# Nanobody design against a RelE/ParE family toxin

The target is a type II toxin-antitoxin system RelE/ParE family toxin from a Xanthomonadales bacterium.

Target sequence: MKVEITESAQADLEHGADYYLGAGGLALANRFVDDFERCLGLVASHPEIGSRWVARSRRLPLRQFPYSVVYRIDPEFVLILAIAHHRRDPTDIEKGLPT

Starting nanobody, numbered sequentially along the chain: QVQLQESGGGSVQPGGSLTLSCAASGYNFSIRSYGWFRQAPGKENEGVAAIRVRSGSTTYADSVKGRFTISRDNAKDTVYLRMNSLKPEDTAIYYCASTLPGRTREGEYDYWGQGTQVTVSS

Backbone model:
């Protein structure tokens, strides 16, 4: 199944990669992005793999980082809505999701 | 992991055209920016063209502006470099590379292809 990424989710990814680049250099930032890309492959192959979550979304946690991929299953594709740190308030994330 | 495979290199006379292809394998094509680099004998590696992930905006080295066009086809997970009006000084090994998401600085290209030779001679 095709995976699409919202502008907001891309910004989340870039922010996370920049944070880990500053914290541990290129190797750490690459691990974060690779973990996210692993999650993209999983939701592309198994769209129902993530737990049901707010606003008709699903979430799938990264393996090595305290973030989750928030996504929605549409008829033709999976839409990545956010890459949310586990400490973020679910209501703040829900406010940013498209209708 | 991203794996990058260049193709389309070869020999051509001055004024000729070639199109290079860079096939990316894996599920991460659409979240990265891509660039083309070249290394001529006795010269440093130089950036030729880049295309940003979301905006699709392109940048070019001054030496190739108006002659080369970078493009991407997300349906085929492929980046292209169309090269027109080729000159002997374009002779080099051409490499495709990908960045961290949202970055296009040369020092942050992490994944590189093996390179494809382009030779422009009479």
């Amino acid at each position: 199944m095709k995976v699409e990424i919202t502008e907001s989710a891309q910004a989340d990814l870039e922010h996370g990669a920049d944070y880990y680049l500053g914290a541990g250099g290129l190797a750490l930032a690459n691990r974060f992005v690779d973990d996210f890309e692993r999650c993209l492959g999983l939701v592309a192959s198994h769209p129902e793999i993530g737990s049901r979550w707010v606003a008709r979304s699903r979430r799938l946690p990264l393996r090595q980082f305290p973030y989750s991929v928030v996504y929605r299953i549409d008829p033709e594709f999976v839409l990545i809505l956010a890459i949310a740190h586990h400490r973020r308030d679910p209501t703040d994330i829900e406010k940013g999701l498209p209708t | 992991q991203v794996q990058l495979q260049e193709s389309g290199g070869g020999s051509v006379q001055p004024g000729g055209s070639l199109t290079l292809s860079c096939a990316a394998s894996g599920y991460n094509f659409s979240i990265r920016s891509y660039g083309w680099f070249r290394q001529a004998p006795g010269k440093e590696n130089e950036g030729v063209a880049a295309i940003r992930v979301r905006s699709g905006s392109t940048t070019y080295a001054d030496s190739v502006k108006g002659r080369f066009t970078i493009s991407r086809d997300n349906a085929k997970d492929t980046v292209y470099l169309r090269m027109n009006s080729l000159k002997p000084e374009d002779t080099a090994i051409y490499y495709c590379a990908s960045t961290l998401p949202g970055r296009t600085r040369e020092g942050e290209y992490d994944y590189w292809g093996q390179g494809t030779q382009v030779t422009v001679s009479s």

All structures and effects described here come from computation, and none has been measured experimentally.

## 1. Position 54

Changing arginine 54 to leucine in CDR2 makes no appreciable predicted difference. Arg54 hydrogen-bonds to the backbone of target Ile5 and lies against target Gln10. Leucine keeps only the Gln10 contact, so that hydrogen bond seems dispensable here. The starting design remains the current lead.

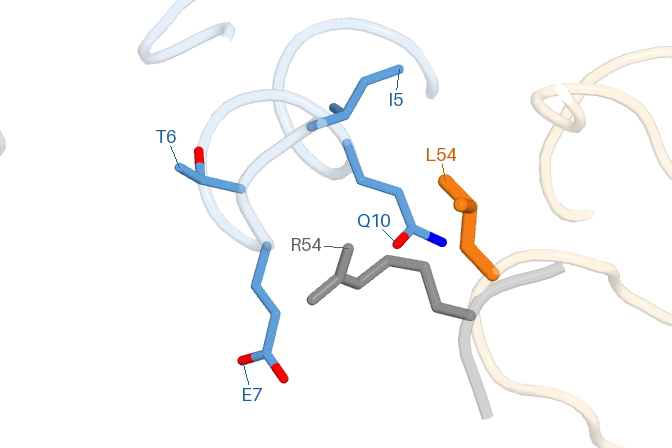
Arginine 54 to leucine near Ile5, Glu7 and Gln10, with the old side chain gray, the new one orange and target residues blue. Only one of the repeated predictions is pictured each time, with dashes for its possible hydrogen bonds; some don't hold up in repeat predictions, and the text doesn't count them.

## 2. Positions 26, 110 and 111

Together, glycine 26 to alanine, aspartate 110 to phenylalanine and tyrosine 111 to valine bring a large predicted gain. In CDR3, Asp110 touches target Leu26 and hydrogen-bonds to Asn30, while phenylalanine covers both and adds Ala27, plausibly a better match for this partly nonpolar helix surface. Val111 gives up tyrosine's hydrogen bond to target Asp34. CDR1 position 26 makes no lasting contact either way. No single edit can take the credit, and all three enter the current lead.

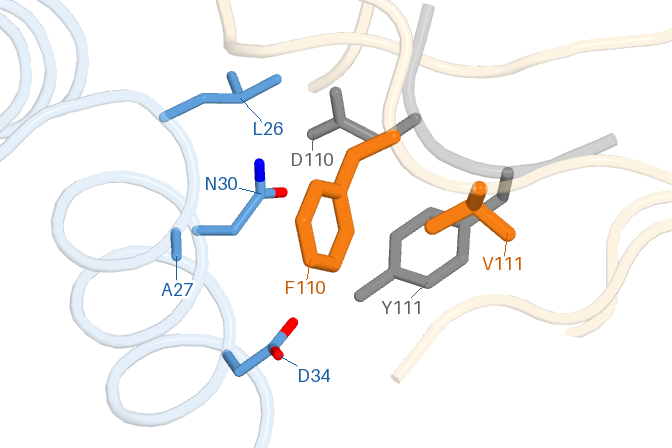
Aspartate 110 to phenylalanine and tyrosine 111 to valine, with target Leu26, Ala27, Asn30 and Asp34.

## 3. Position 54

Arginine 54 to tyrosine gives a predicted gain and is carried forward. In the current lead, arginine lies along target Ile5, Glu7 and Gln10, bonding to the Ile5 backbone and forming a salt bridge with Glu7. Tyrosine covers the same residues and hydrogen-bonds to the backbone at both Ile5 and Glu7. A rigid ring with a polar tip may suit this strand-to-helix junction better than a flexible charge.

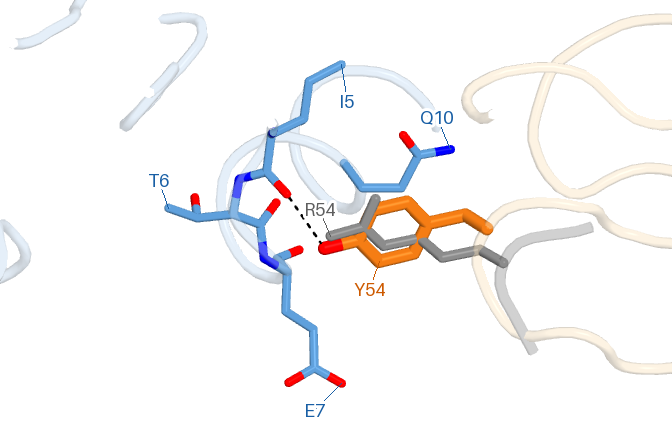
Arginine 54 to tyrosine, with target Ile5, Thr6, Glu7 and Gln10.

## 4. Position 31

Isoleucine 31 to leucine in CDR1 causes a large predicted loss. Both side chains meet target Leu13, Phe36 and Glu37, and leucine also reaches Ile5, but the hydrogen bond from this residue's backbone to target Gln10 disappears. Moving the side chain's branch point may seat the loop differently. Ile31 stays.

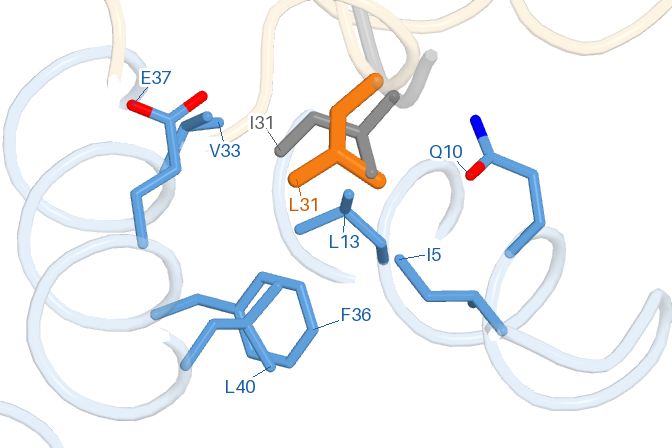
Isoleucine 31 to leucine, with target Ile5, Gln10, Leu13, Phe36 and Glu37.

## 5. Positions 27, 54 and 102

The mutant combining tyrosine 27 to glycine, tyrosine 54 to tryptophan and glycine 102 to serine shows a large predicted loss, with no reliable placement on the target. It removes the CDR1 ring resting on target Gly41, replaces Tyr54 with a bulkier ring lacking the hydroxyl, and adds a side chain where CDR3 grazes target Glu14. Any of these could be responsible, and none is kept.

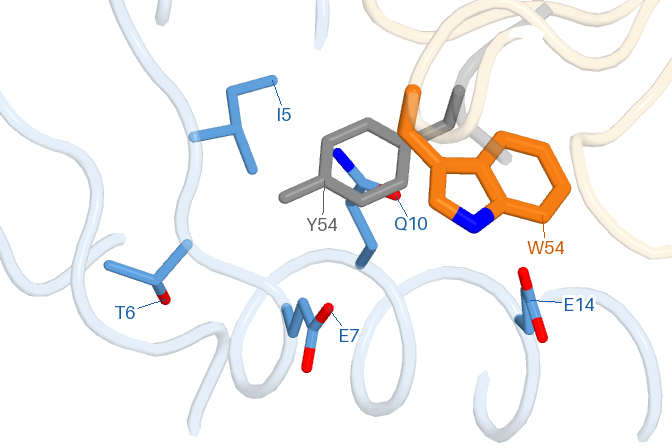
Tyrosine 54 to tryptophan, with target Ile5, Glu7, Gln10 and Glu14.

## 6. Position 28

Asparagine 28 to alanine is neutral in the prediction. This CDR1 asparagine leans on target Leu40, whereas alanine only brushes Leu40 and Glu37. The side chain appears to contribute little, and the current lead is unchanged.

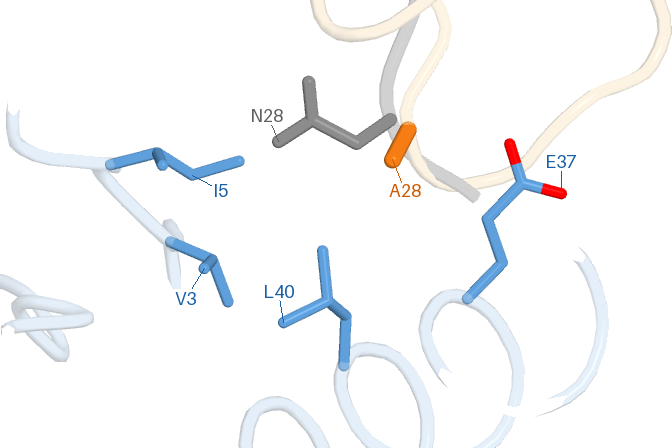
Asparagine 28 to alanine, with target Val3, Ile5, Glu37 and Leu40.

## 7. Position 111

Reverting valine 111 to tyrosine yields a predicted gain, and the mutant becomes the current lead. Valine has no consistent partner, while tyrosine rests against target Asn30 and hydrogen-bonds to Asn30 and Asp34. The gain could reflect these contacts or simply the removal of an ill-suited valine. Either way, the second mutant's advantage probably came from its other edits.

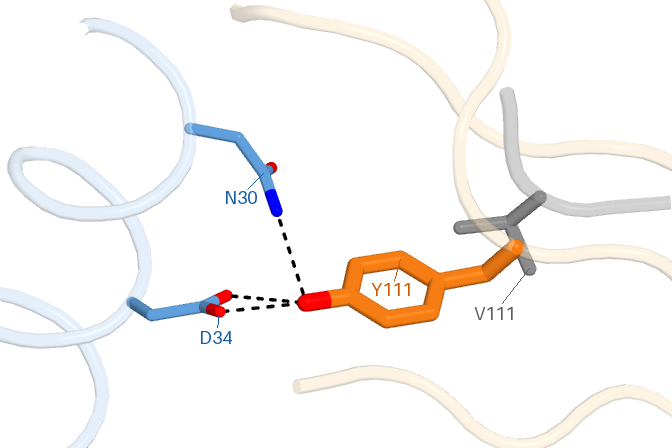
Valine 111 to tyrosine, with target Asn30 and Asp34.

## 8. Position 100

With leucine 100 to glutamine in CDR3, the predicted loss is large and the binding mode becomes uncertain. Leu100 sits against target Ala29 and Asn30, where a polar amide may lose water without finding good hydrogen-bond partners. Leucine is retained.

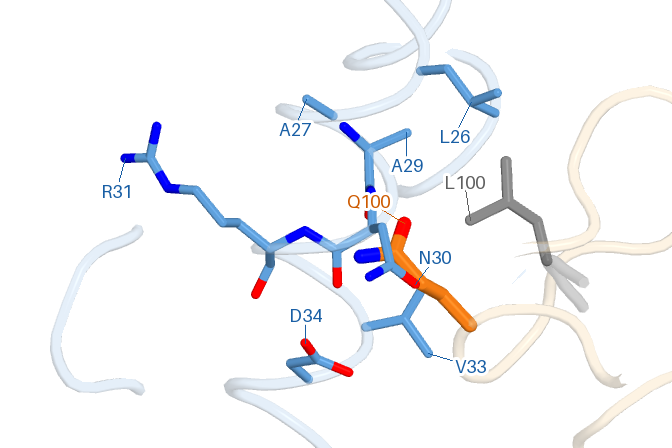
Leucine 100 to glutamine, laid onto the earlier design's pose, with target Leu26, Ala29, Asn30 and Val33.

## 9. Position 111

Tyrosine 111 to glycine leaves the prediction essentially level, although the contacts with target Asn30 and Asp34 vanish. Those contacts therefore do not by themselves explain tyrosine's advantage over valine, whose branched shape may instead sit poorly in this loop. The current lead keeps Tyr111.

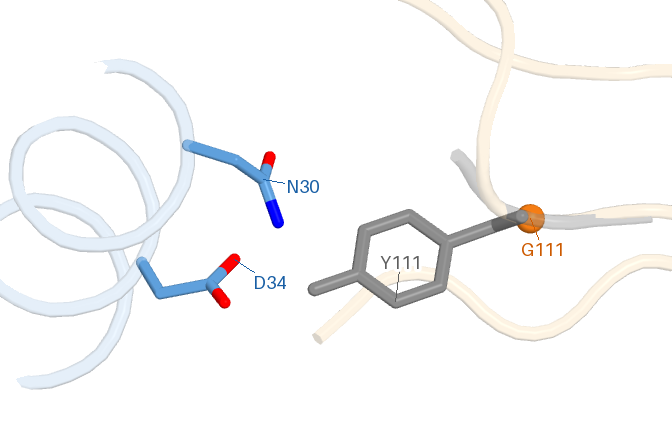
Tyrosine 111 to glycine, with target Asn30 and Asp34.

## 10. Positions 27, 31 and 54

A large predicted loss follows from combining tyrosine 27 to asparagine, isoleucine 31 to arginine and tyrosine 54 to tryptophan, and no dependable complex emerges. Arginine brings a charge to the nonpolar patch of target Ile5, Leu13 and Phe36. However, the ring against target Leu40 and Gly41 and the Tyr54 hydroxyl go too, so the cause is unresolved. All three edits are dropped.

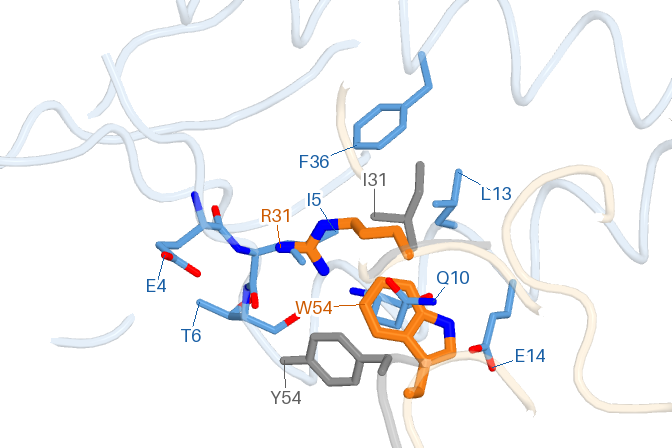
Isoleucine 31 to arginine and tyrosine 54 to tryptophan, laid onto the earlier design's pose, with target Ile5, Gln10, Leu13 and Phe36.

## 11. Positions 32, 54 and 103

Arginine 32 to serine, tyrosine 54 to aspartate and arginine 103 to lysine jointly produce a large predicted loss and an unresolved pose. In CDR1, Arg32 forms salt bridges with target Asp34 and Glu37, which serine cannot replace. Asp54 puts a negative charge near target Glu7, and Lys103 alters the CDR3 partner of target Asp18. Each could hurt on this acidic face, and the current lead stands.

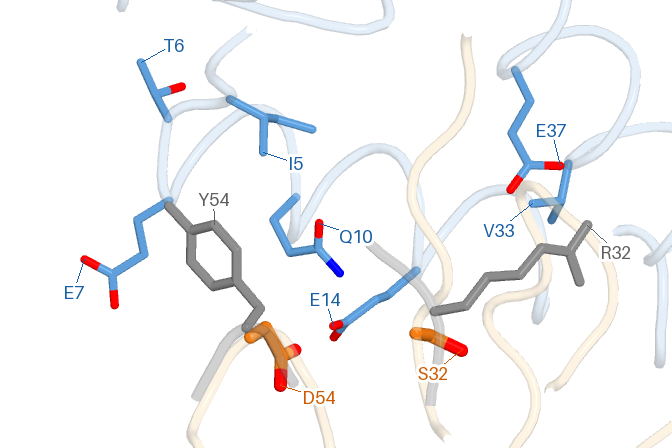
Arginine 32 to serine and tyrosine 54 to aspartate, laid onto the earlier design's pose, with target Glu7, Gln10, Val33 and Glu37.

## 12. Position 101

Proline 101 to isoleucine leads to a large predicted loss, and the nanobody cannot be placed with confidence. Pro101 nestles against target Leu13 and Val33. Isoleucine is also nonpolar, so proline's compact shape or its restraint of the CDR3 backbone is probably what matters. Proline remains.

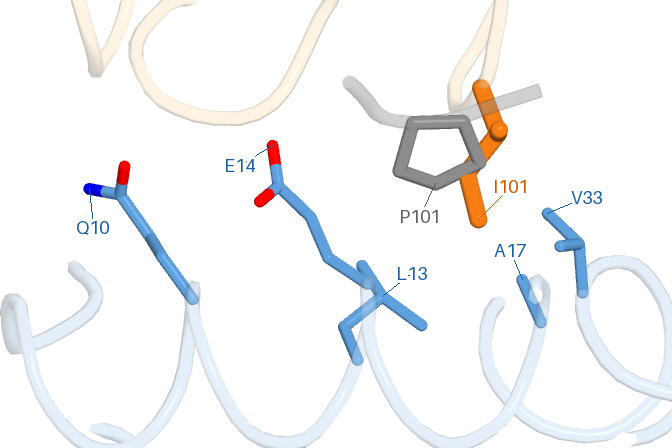
Proline 101 to isoleucine, with target Leu13, Ala17 and Val33.

## 13. Position 31

Isoleucine 31 to leucine, now with Tyr111 restored, again gives a large predicted loss and is discarded. This time the pose itself is unreliable. The site formed by target Ile5, Leu13, Phe36 and Glu37 seems to select for shape as well as hydrophobicity.

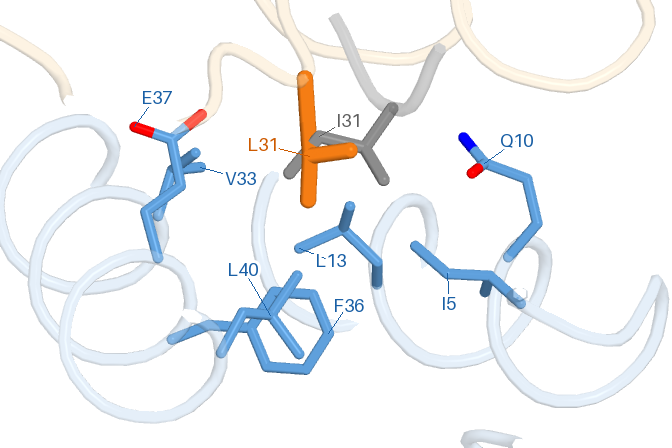
Isoleucine 31 to leucine, with target Ile5, Leu13, Phe36 and Glu37.

## 14. Position 54

Tyrosine 54 to asparagine results in a predicted loss. Asparagine still touches target Gln10 but loses Ile5 and Glu7, including both backbone hydrogen bonds. It is polar but apparently too short to span the site, so Tyr54 stays.

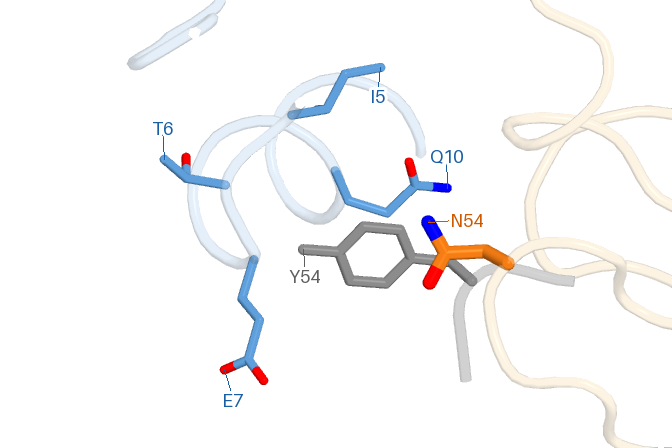
Tyrosine 54 to asparagine, with target Ile5, Glu7 and Gln10.

## 15. Position 110

Enlarging phenylalanine 110 to tryptophan incurs a large predicted loss, without a trustworthy model of the complex. Phenylalanine fits against target Leu26, Ala27 and Asn30, where the double ring may be too bulky. The edit is not adopted.

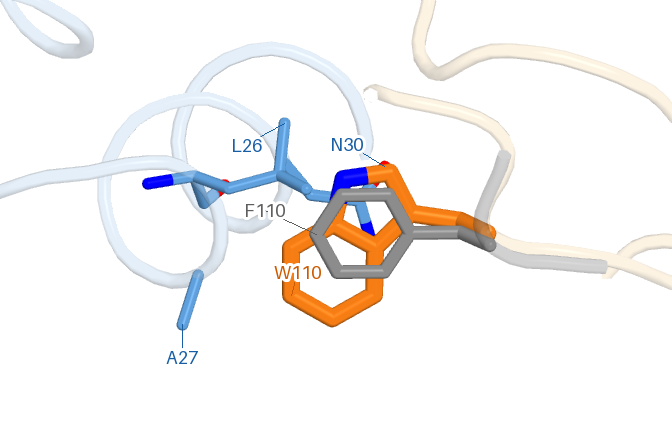
Phenylalanine 110 to tryptophan, laid onto the earlier design's pose, with target Leu26, Ala27 and Asn30.

## 16. Position 110

For phenylalanine 110 to arginine, the prediction is also a large loss. Arginine leaves target Leu26, Ala27 and Asn30 to form a salt bridge with Asp34, and the nanobody shifts. Its Tyr27 finds target Val3, but its Asn28 and Ile31 lose hydrogen bonds to target Val3 and Gln10. The new charge pair apparently cannot make up for the ring, and Phe110 is kept.

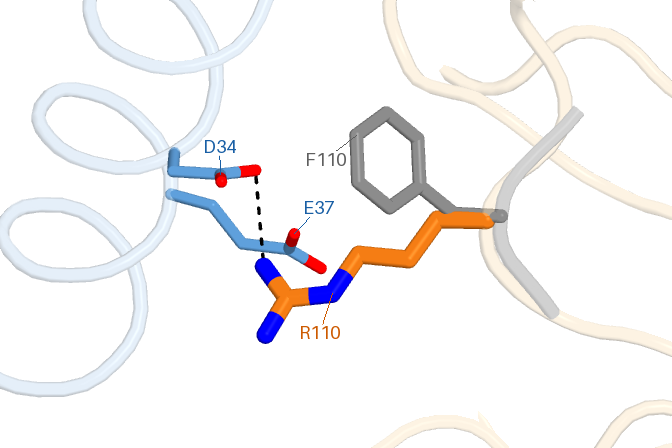
Phenylalanine 110 to arginine, with the old binder laid onto the new pose beside target Asp34 and Glu37.

## 17. Positions 101, 110 and 111

Proline 101 to leucine, phenylalanine 110 to leucine and tyrosine 111 to leucine amount to a large predicted loss, leaving no credible pose. The edits remove rings facing target Leu13 and Val33, Leu26 and Ala27, and Asn30 and Asp34, respectively. Earlier single edits make 101 and 110 the likelier causes, though this mutant cannot separate them. None is carried forward.

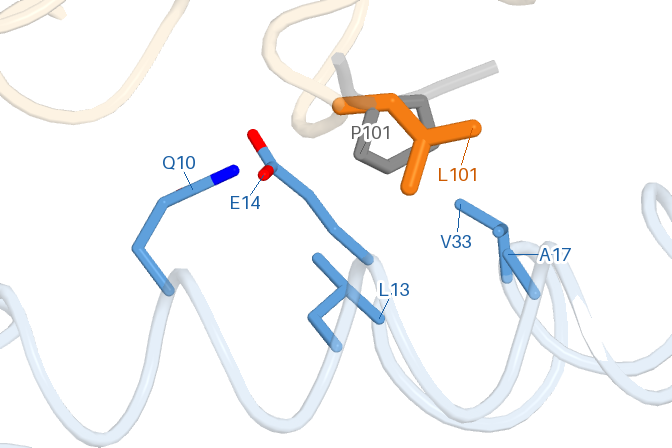
Proline 101 to leucine, with target Leu13, Ala17 and Val33.

## 18. Position 103

On its own, arginine 103 to lysine brings a large predicted loss and is rejected. Lysine preserves the salt bridge to target Asp18 but loses the contact with Leu21, and nanobody Glu108 lets go of target Leu26. Arginine's flat guanidinium group may provide packing that lysine cannot, although these modest changes hardly explain so large an effect.

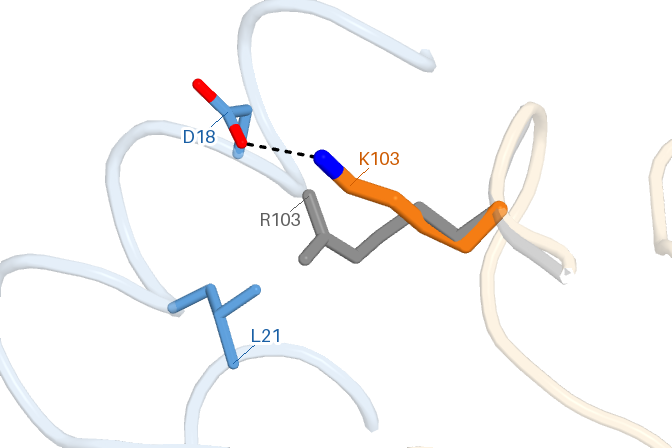
Arginine 103 to lysine, with target Asp18 and Leu21.

## What the predictions favor

The best design overall is the seventh mutant: QVQLQESGGGSVQPGGSLTLSCAASAYNFSIRSYGWFRQAPGKENEGVAAIRVYSGSTTYADSVKGRFTISRDNAKDTVYLRMNSLKPEDTAIYYCASTLPGRTREGEYFYWGQGTQVTVSS

It carries glycine 26 to alanine, arginine 54 to tyrosine and aspartate 110 to phenylalanine, with a confidently modelled interface and a large predicted gain over the start.

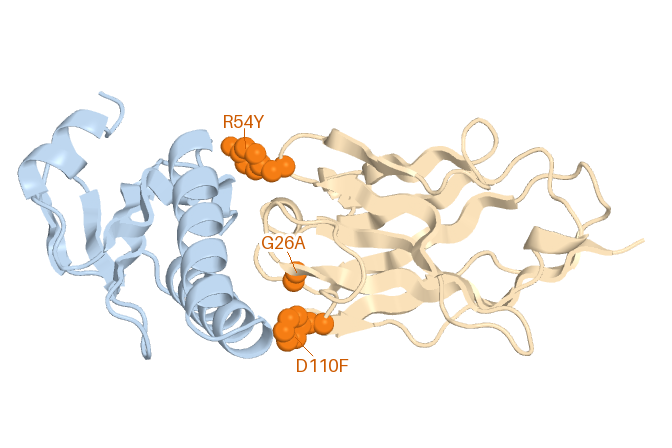
The final complex, with the target pale blue, the nanobody pale orange and side chains that differ from the start as orange spheres.

The predictions favor closely fitted nonpolar side chains on the nanobody: Ile31 against target Ile5, Leu13 and Phe36, Pro101 against Leu13 and Val33, Leu100 against Ala29 and Asn30, and Phe110 against Leu26 and Ala27. Tyrosine is preferred at 54, where it reaches the target backbone at Ile5 and Glu7. Arg103 suits target Asp18 and Leu21, and Arg32 complements target Asp34 and Glu37, though it was never changed alone.

Position 28 tolerates alanine, and 111 accepts tyrosine or glycine, with valine faring worse. The predictions argue against glutamine at 100, a short polar residue at 54, and extra bulk or charge at 110. They also caution against seemingly conservative swaps such as leucine at 31 or lysine at 103, where this target appears to need a particular shape as well as matching chemistry.